The target is the Halobacterial output domain-containing protein from Natronococcus pandeyae.

Target sequence: MSPKSKPTAERHQFQFATDTADPTVALAEAIASVTDRDPLDLPPLYETVDTIAFGRLVSSSDDVTISFEVDGLDVLVDGTGKIVVAGQ

Starting minibinder sequence: SELEELMELARRSGLMEIVELAREFIEGASPDTPIRIRMPKLVARALRYIFANADVNVEIEEEEEEN

Co-folded model of the target and the binder:
């Protein structure tokens, strides 16, 4: 029985409240959810990006979108509070 | 210069804060981490100029939602 389709990268979408939530924390929680790990067990995001600058930039405008790879996952965060995490 | 013109337009459009914050983010990023950033057109064009010869692993995209 051969598979009819190959697994594709799963996309998981999250939303955070841009006026009350920290984008860095929201991203870490999203990654933890996708990887089924405790957020405290994830590699620190600051080893991948400057988390202070990241949070400030995301919060500065609805029209900013930042995408990068972390922990083997493709992540996207935008100024409207949308987070997308896609596995390999 | 073209950069000076882009920066003046960004200033007149109220976009200098985003330019400044994006510049700080890109300068602080690891050169080993590919980053894609989509931003308003004037901001993106100014930043492409600022980083044209810089050793950063950043792809700057314009926020064009038009067809």
């Amino acid at each position: 029985m051969s598979p009819k389709s190959k697994p594709t990268a799963e996309r998981h979408q999250f939303q955070f409240a841009t006026d009350t939530a920290d984008p860095t924390v929201a991203l870490a929680e999203a990654i933890a959810s996708v990887t089924d790990r405790d957020p405290l067990d994830l590699p620190p995001l600051y080893e991948t990006v400057d988390t202070i600058a990241f949070g400030r930039l995301v919060s500065s405008s609805d029209d900013v979108t930042i995408s990068f790879e972390v922990d083997g996952l493709d992540v996207l965060v935008d100024g409207t509070g949308k987070i997308v995490v896609a596995g390999q | 210069s073209e950069l000076e013109e882009l920066m003046e337009l960004a200033r007149r459009s109220g976009l200098m804060e985003i330019v400044e914050l994006a510049r700080e983010f890109i300068e602080g990023a690891s050169p080993d981490t590919p980053i894609r950033i989509r931003m308003p057109k004037l901001v993106a064009r100014a930043l492409r100029y600022i980083f044209a010869n810089a050793d950063v692993n950043v792809e700057i995209e314009e926020e064009e939602e038009e067809n």

Every structure here is a model, and every effect on binding is predicted from those models rather than measured.

## Mutant 1

Predicted affinity for the target after binder mutations I18L, R38G and M39R: reduced. Yet the contacts look richer. L18 keeps target S61 and adds V64, G38 preserves a backbone hydrogen bond to target T65, and R39 forms a salt bridge with target D63, which methionine only grazes. Glycine may make the binder's first strand too flexible, but the contacts don't explain the loss. The starting design remains our reference, the best so far.

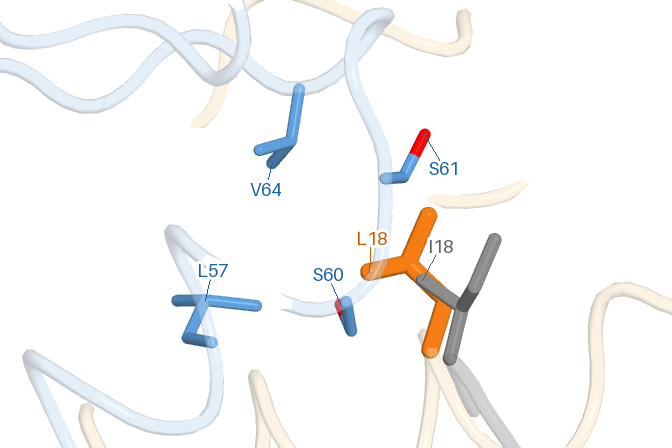
Binder mutation I18L, with the old side chain gray, the new one orange, and target L57, S60, S61 and V64 blue. In every panel, a dashed line is a polar contact in that particular model; some don't hold up in repeat predictions, and the text doesn't count them.

## Mutant 2

For L15Y, I35L and E63A, the affinity prediction comes back about flat. Binder position 15 makes no lasting contact either way. L35 settles against target F68, which isoleucine only brushes, and A63 removes a negative charge near target D63. Binder S30 gains a backbone hydrogen bond to target T48, while I18 loses target S61. These changes may cancel, and we keep none.

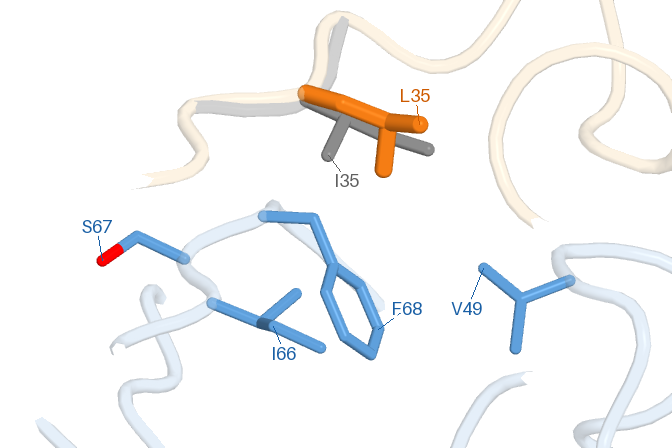
I35L beside target V49, I66, S67 and F68.

## Mutant 3

So, F25L, I37Y and E63K versus the reference: the mutant is predicted to bind far more weakly. It has no reliable placement, so we have only the old contacts to go on. F25, on the binder's second helix, lies against target V49, A53, F54, L57 and I66. Leucine may underfill that hydrophobic patch, and tyrosine at 37 may crowd it.

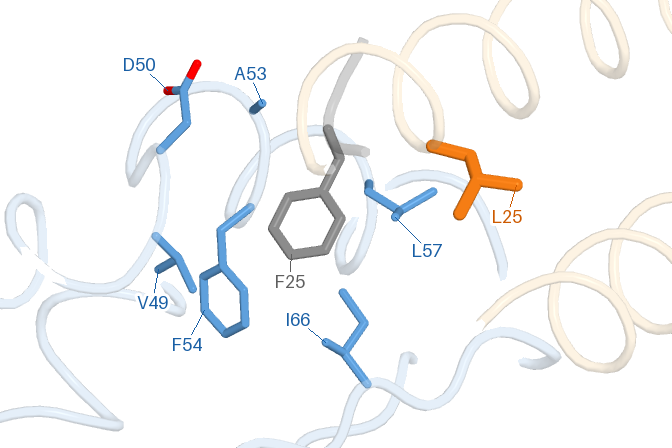
F25L overlaid on the reference pose, with target V49, A53, F54, L57 and I66.

## Mutant 4

Predicted affinity after A22M, R38E and P40E is sharply reduced, and the binding arrangement is uncertain. In the reference, A22 touches target L57, R38 pairs its backbone with target T65, and P40 rests on target D63. Two new glutamates near that aspartate could repel it, while methionine may not fit alanine's space.

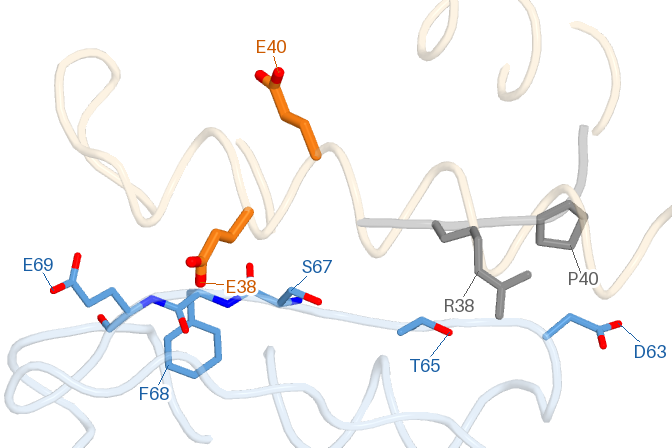
R38E and P40E overlaid on the reference pose, with target D63, T65, S67 and E69.

## Mutant 5

With L21F, I35W and I37V, the affinity forecast is well down. The reference's L21 lies against target R56 and L57, and both isoleucines skim the target strand around I66. We have no trustworthy new contacts. Tryptophan could be too bulky where the strands meet, although any of the three mutations might contribute.

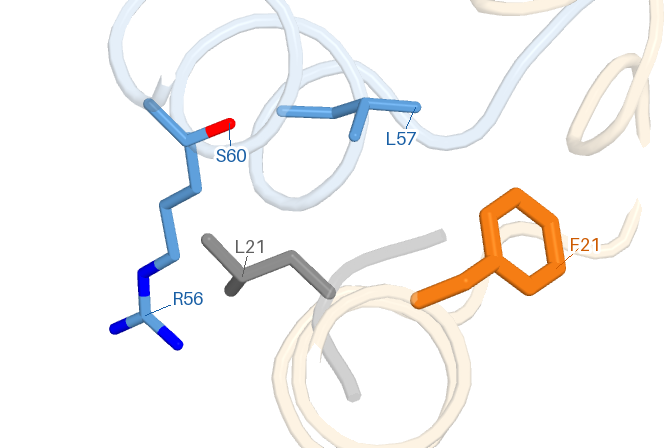
L21F overlaid on the reference pose, with target R56, L57 and S60.

## Mutant 6

Now A22Y, R38E and E63P against the reference: modelled binding is much weaker. Y22 keeps target L57 and reaches V64, E38 retains the backbone bond to target T65, and P63 leaves target D63. Binder I18 also loses target S61. The large tyrosine may shift the helix, or the charge reversal at 38 may be costly beside an acidic loop.

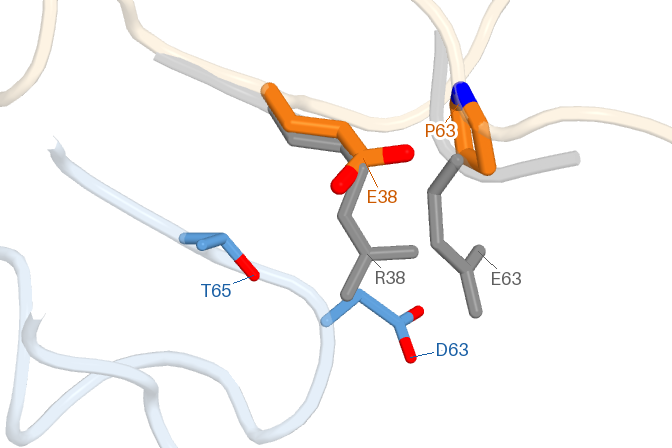
R38E and E63P with target D63 and T65.

## Mutant 7

Predicted affinity after L21Y, P34A and I35L: improved. Y21 keeps leucine's contacts with target R56 and L57 and extends to S60, plausibly a good setting for a ring with a polar tip. Position 34 still only brushes the target, while L35 meets target F68. In the binder's loop, A29 now touches target V49 and S30 bonds to the backbone of target T48.

We have already seen the L35 and S30 contacts in mutant 2 without a net gain, which points toward Y21, though P34A could also help. All three mutations go into the new reference.

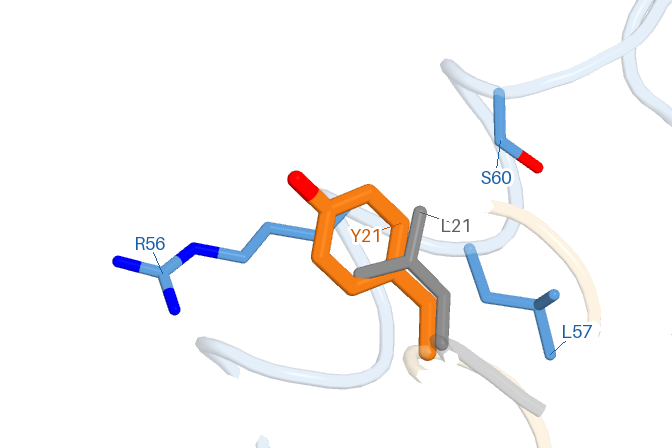
L21Y beside target R56, L57 and S60.

## Mutant 8

For A22W, F25L and I37S, computed affinity drops steeply, and the model finds no convincing complex. All three original residues lie near target L57, with F25 covering the wider hydrophobic patch. Greatly enlarging one side chain while shrinking the other two probably spoils the match between the surfaces.

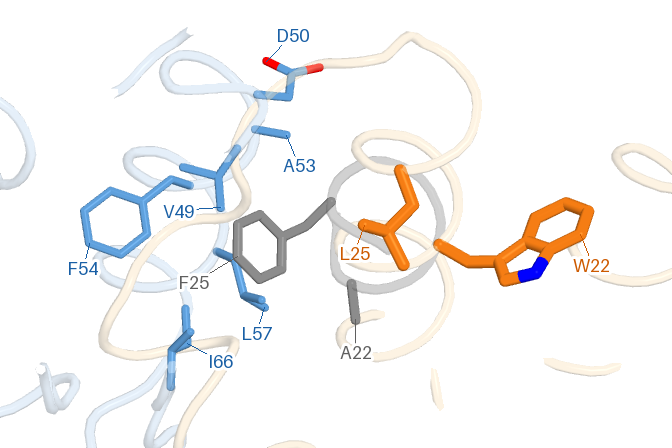
F25L and A22W overlaid on the reference pose, with target V49, A53, F54, L57 and I66.

## Mutant 9

So, A29Q, A34E and R36E versus the reference: we expect far weaker binding. Q29 gives up alanine's contact with target V49. Binder F25 loses V49 too, and S30 lets go of target T48. E34 remains peripheral, and E36 keeps the backbone bond to target S67. Glutamine may be lifting the loop away, and extra negative charge may sit poorly near target E69.

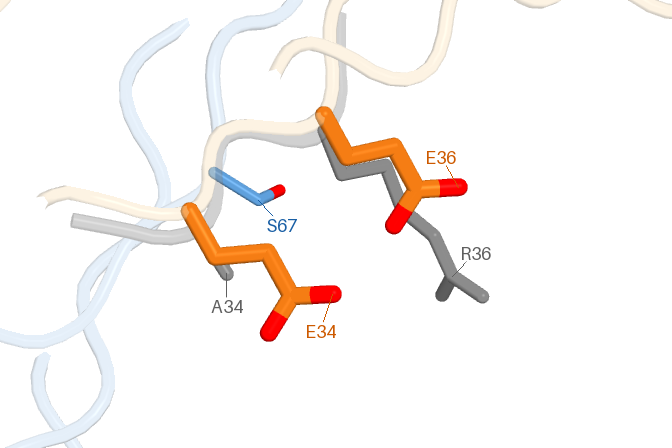
R36E and A34E with target S67.

## Mutant 10

After E2P, I18T and M39L, predicted affinity improves. T18 trades isoleucine's contact with target S61 for a hydrogen bond to S60, a natural pairing of small polar residues. L39 sits against target V64, which methionine hardly reaches. Position 2, in the binder's first helix, has no stable contact before or after. The two interface mutations are the likelier contributors, but neither is isolated. This mutant becomes the reference.

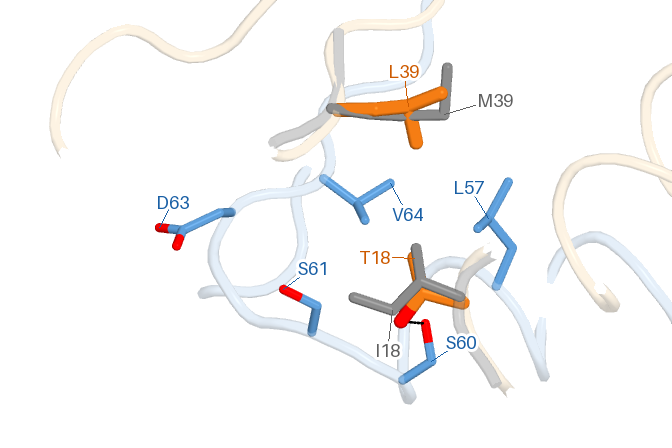
I18T and M39L with target L57, S60, S61, D63 and V64.

## Mutant 11

With T18P, Y21L and I37Q, the affinity prediction is far down, and no dependable pose emerges. We have replaced both binder residues that engage target S60. Proline may also distort the helix, and glutamine puts a polar group where isoleucine skims target T65 and I66.

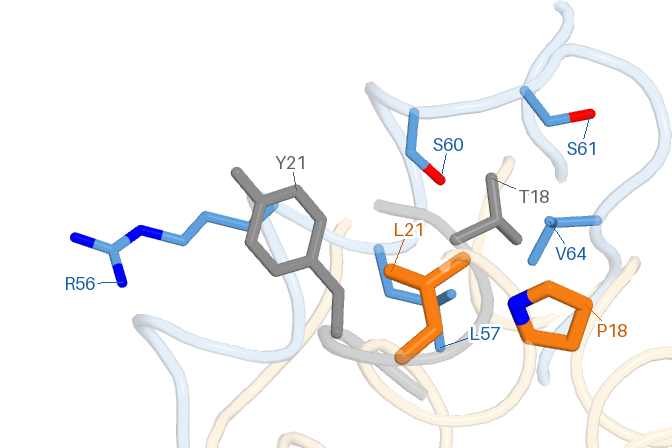
Y21L and T18P overlaid on the reference pose, with target R56, L57, S60 and S61.

## Mutant 12

Compare A29L, T33S and R38D with the reference: the mutant is predicted to bind much less tightly. Although larger than alanine, L29 barely reaches target V49. The reference's T33 touches target T48 and F68 and hydrogen-bonds to the T48 backbone, whereas S33 merely grazes T48. D38 keeps the backbone bond to target T65. A poorly seated loop and another acid near target D63 are both plausible causes.

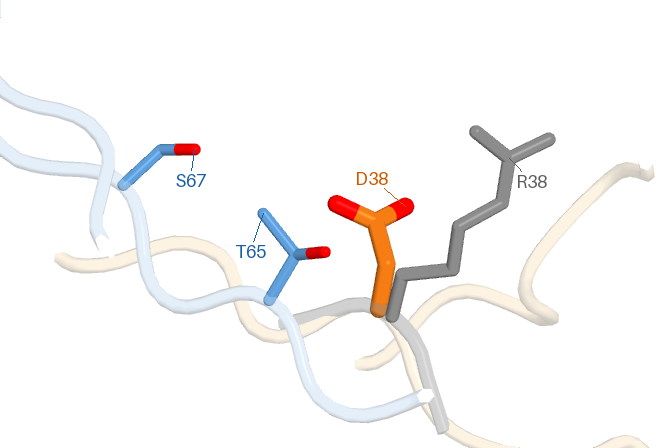
R38D with target T65 and S67.

## Mutant 13

Computed affinity after E24R, A29P and L39Y: greatly reduced. Unlike the marginal glutamate, R24 makes a salt bridge with target D50 and contacts I52 and A53. But P29 shifts from target V49 to D50, and Y39 largely loses target V64. Binder S30 and Y21 also part from target T48 and S60, respectively. The salt bridge apparently cannot pay for those losses.

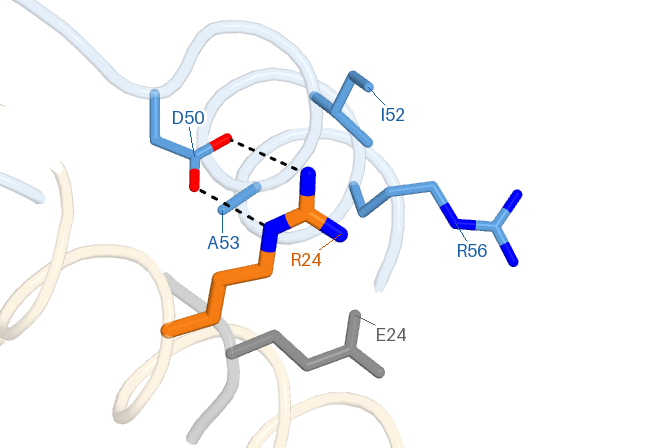
E24R with target D50, I52, A53 and R56.

## Mutant 14

For L35I, R38M and E63M, the affinity forecast points down. Returning to isoleucine at 35 loosens the contact with target F68, although binder I37 gains target I66. M38 keeps the backbone bond to target T65, and M63 touches target D63 without the like charge. Losing leucine's fit, arginine's charge or both may outweigh that relief.

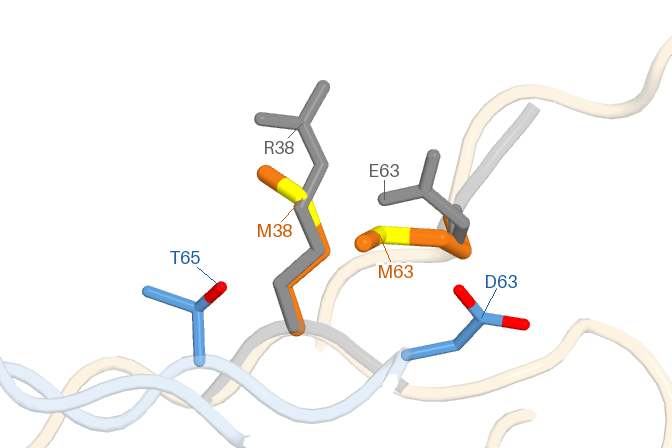
R38M and E63M with target D63 and T65.

## Mutant 15

So, S30A, D32G and E59I versus the reference: they are predicted to bind about equally. A30 retains serine's packing and hydrogen bond with target T48, which makes sense because that bond joins two backbones and needs no hydroxyl. Binder positions 32 and 59 stay out of steady contact, and T33 loses its packing against T48. We keep the reference.

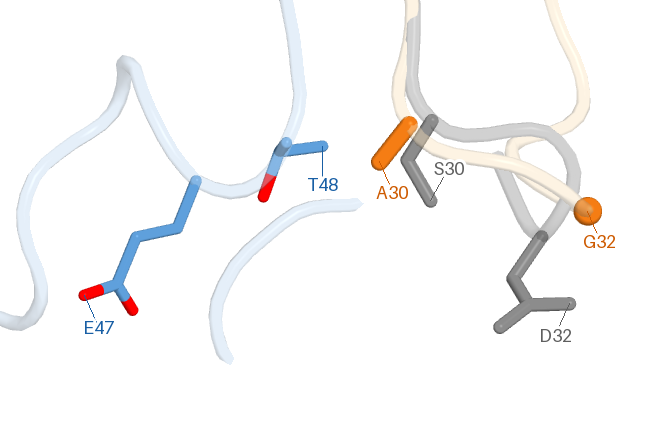
S30A and D32G with target E47 and T48.

## Mutant 16

Predicted affinity after T18N, F25W and E63K is reduced. N18 still hydrogen-bonds to target S60, and K63 still touches target D63. W25 keeps most of the hydrophobic patch but exchanges target V49 for F68, which binder L35 then loses. The bigger ring may be displacing its neighbor, at a cost that a new salt bridge from binder E24 to target R56 does not seem to cover.

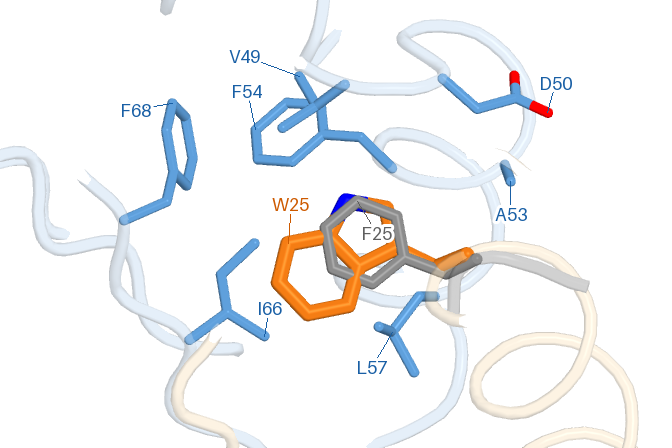
F25W among target V49, A53, F54, L57, I66 and F68.

## Mutant 17

With Y21L, F25Y and A34K, modelled affinity falls a long way. L21 no longer reaches target S60, Y25 loses target V49, and binder T33 loses its hydrogen bond to target T48. K34, like alanine, hardly meets the target. The shorter reach at 21 and a hydroxyl brought to the hydrophobic patch could both matter.

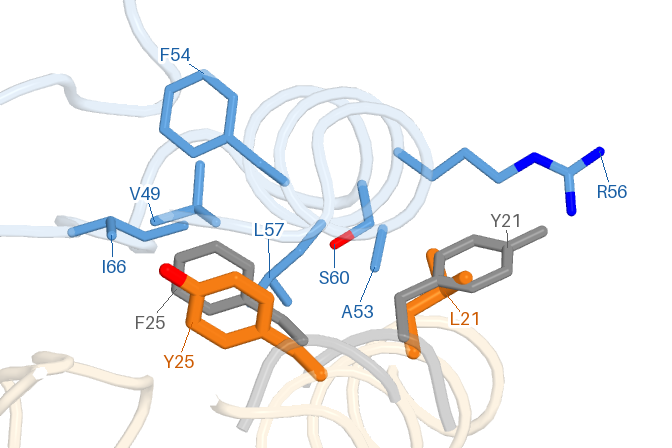
F25Y and Y21L with target V49, A53, F54, R56, L57, S60 and I66.

## Mutant 18

Set L35Y, L39D and E63Q against the reference, and predicted binding is far weaker, with no credible placement. In the reference, the two leucines meet target F68 and V64. Tyrosine may be too large at 35, while aspartate at 39 swaps a hydrophobic contact for a negative charge near target D63. Neutralizing binder E63 does not rescue the combination.

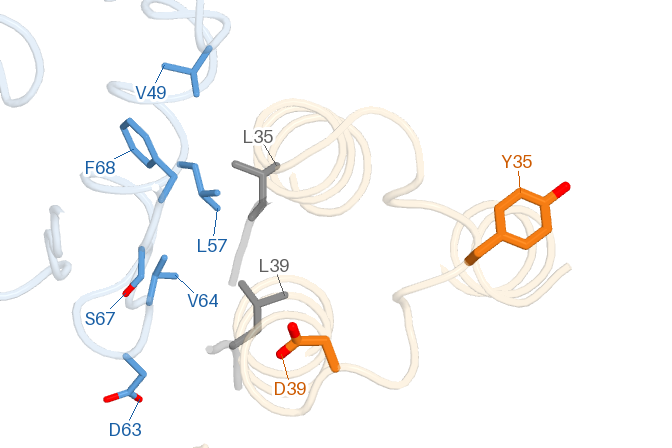
L35Y and L39D overlaid on the reference pose, with target V49, D63, V64 and F68.

## What the predictions favor

The best design is mutant 10, which carries E2P, I18T, L21Y, P34A, I35L and M39L. Its interface is modelled with confidence, and it is predicted to bind far better than the start.

Final sequence: SPLEELMELARRSGLMETVEYAREFIEGASPDTALRIRLPKLVARALRYIFANADVNVEIEEEEEEN

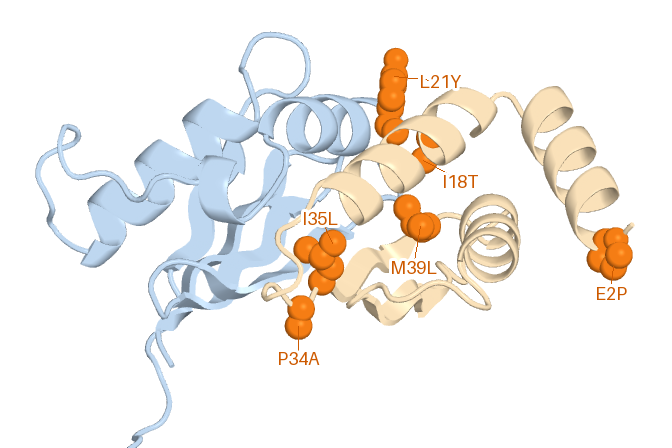
The final complex, with the target pale blue, the binder pale orange, and side chains that differ from the start as orange spheres.

Because the mutations come in groups, our lessons for individual positions are inferences. On the binder's second helix, the predictions favor F25 on the target's hydrophobic patch of V49, A53, F54, L57 and I66, with a small A22 beside it. Y21 covers target R56 and L57 and reaches S60, where the small, polar T18 adds a hydrogen bond.

Along the binder's first strand, they favor R36 and R38, whose backbones pair with target S67 and T65, with isoleucine kept at 37 and leucines at 35 and 39 against target F68 and V64. The preceding loop does best with a small A29 against target V49 and with T33 at target T48, while position 30 bonds through its backbone and accepts serine or alanine.

The predictions discourage acids at binder positions 36, 38, 39 and 40, larger side chains at 22 and 29, aromatic rings at 35 and 39, and each tested replacement of F25 or I37. Every mutant that gains a salt bridge fares worse overall, so what they favor for this target is closely fitted hydrophobic side chains beside paired backbones, with small polar groups at the edges.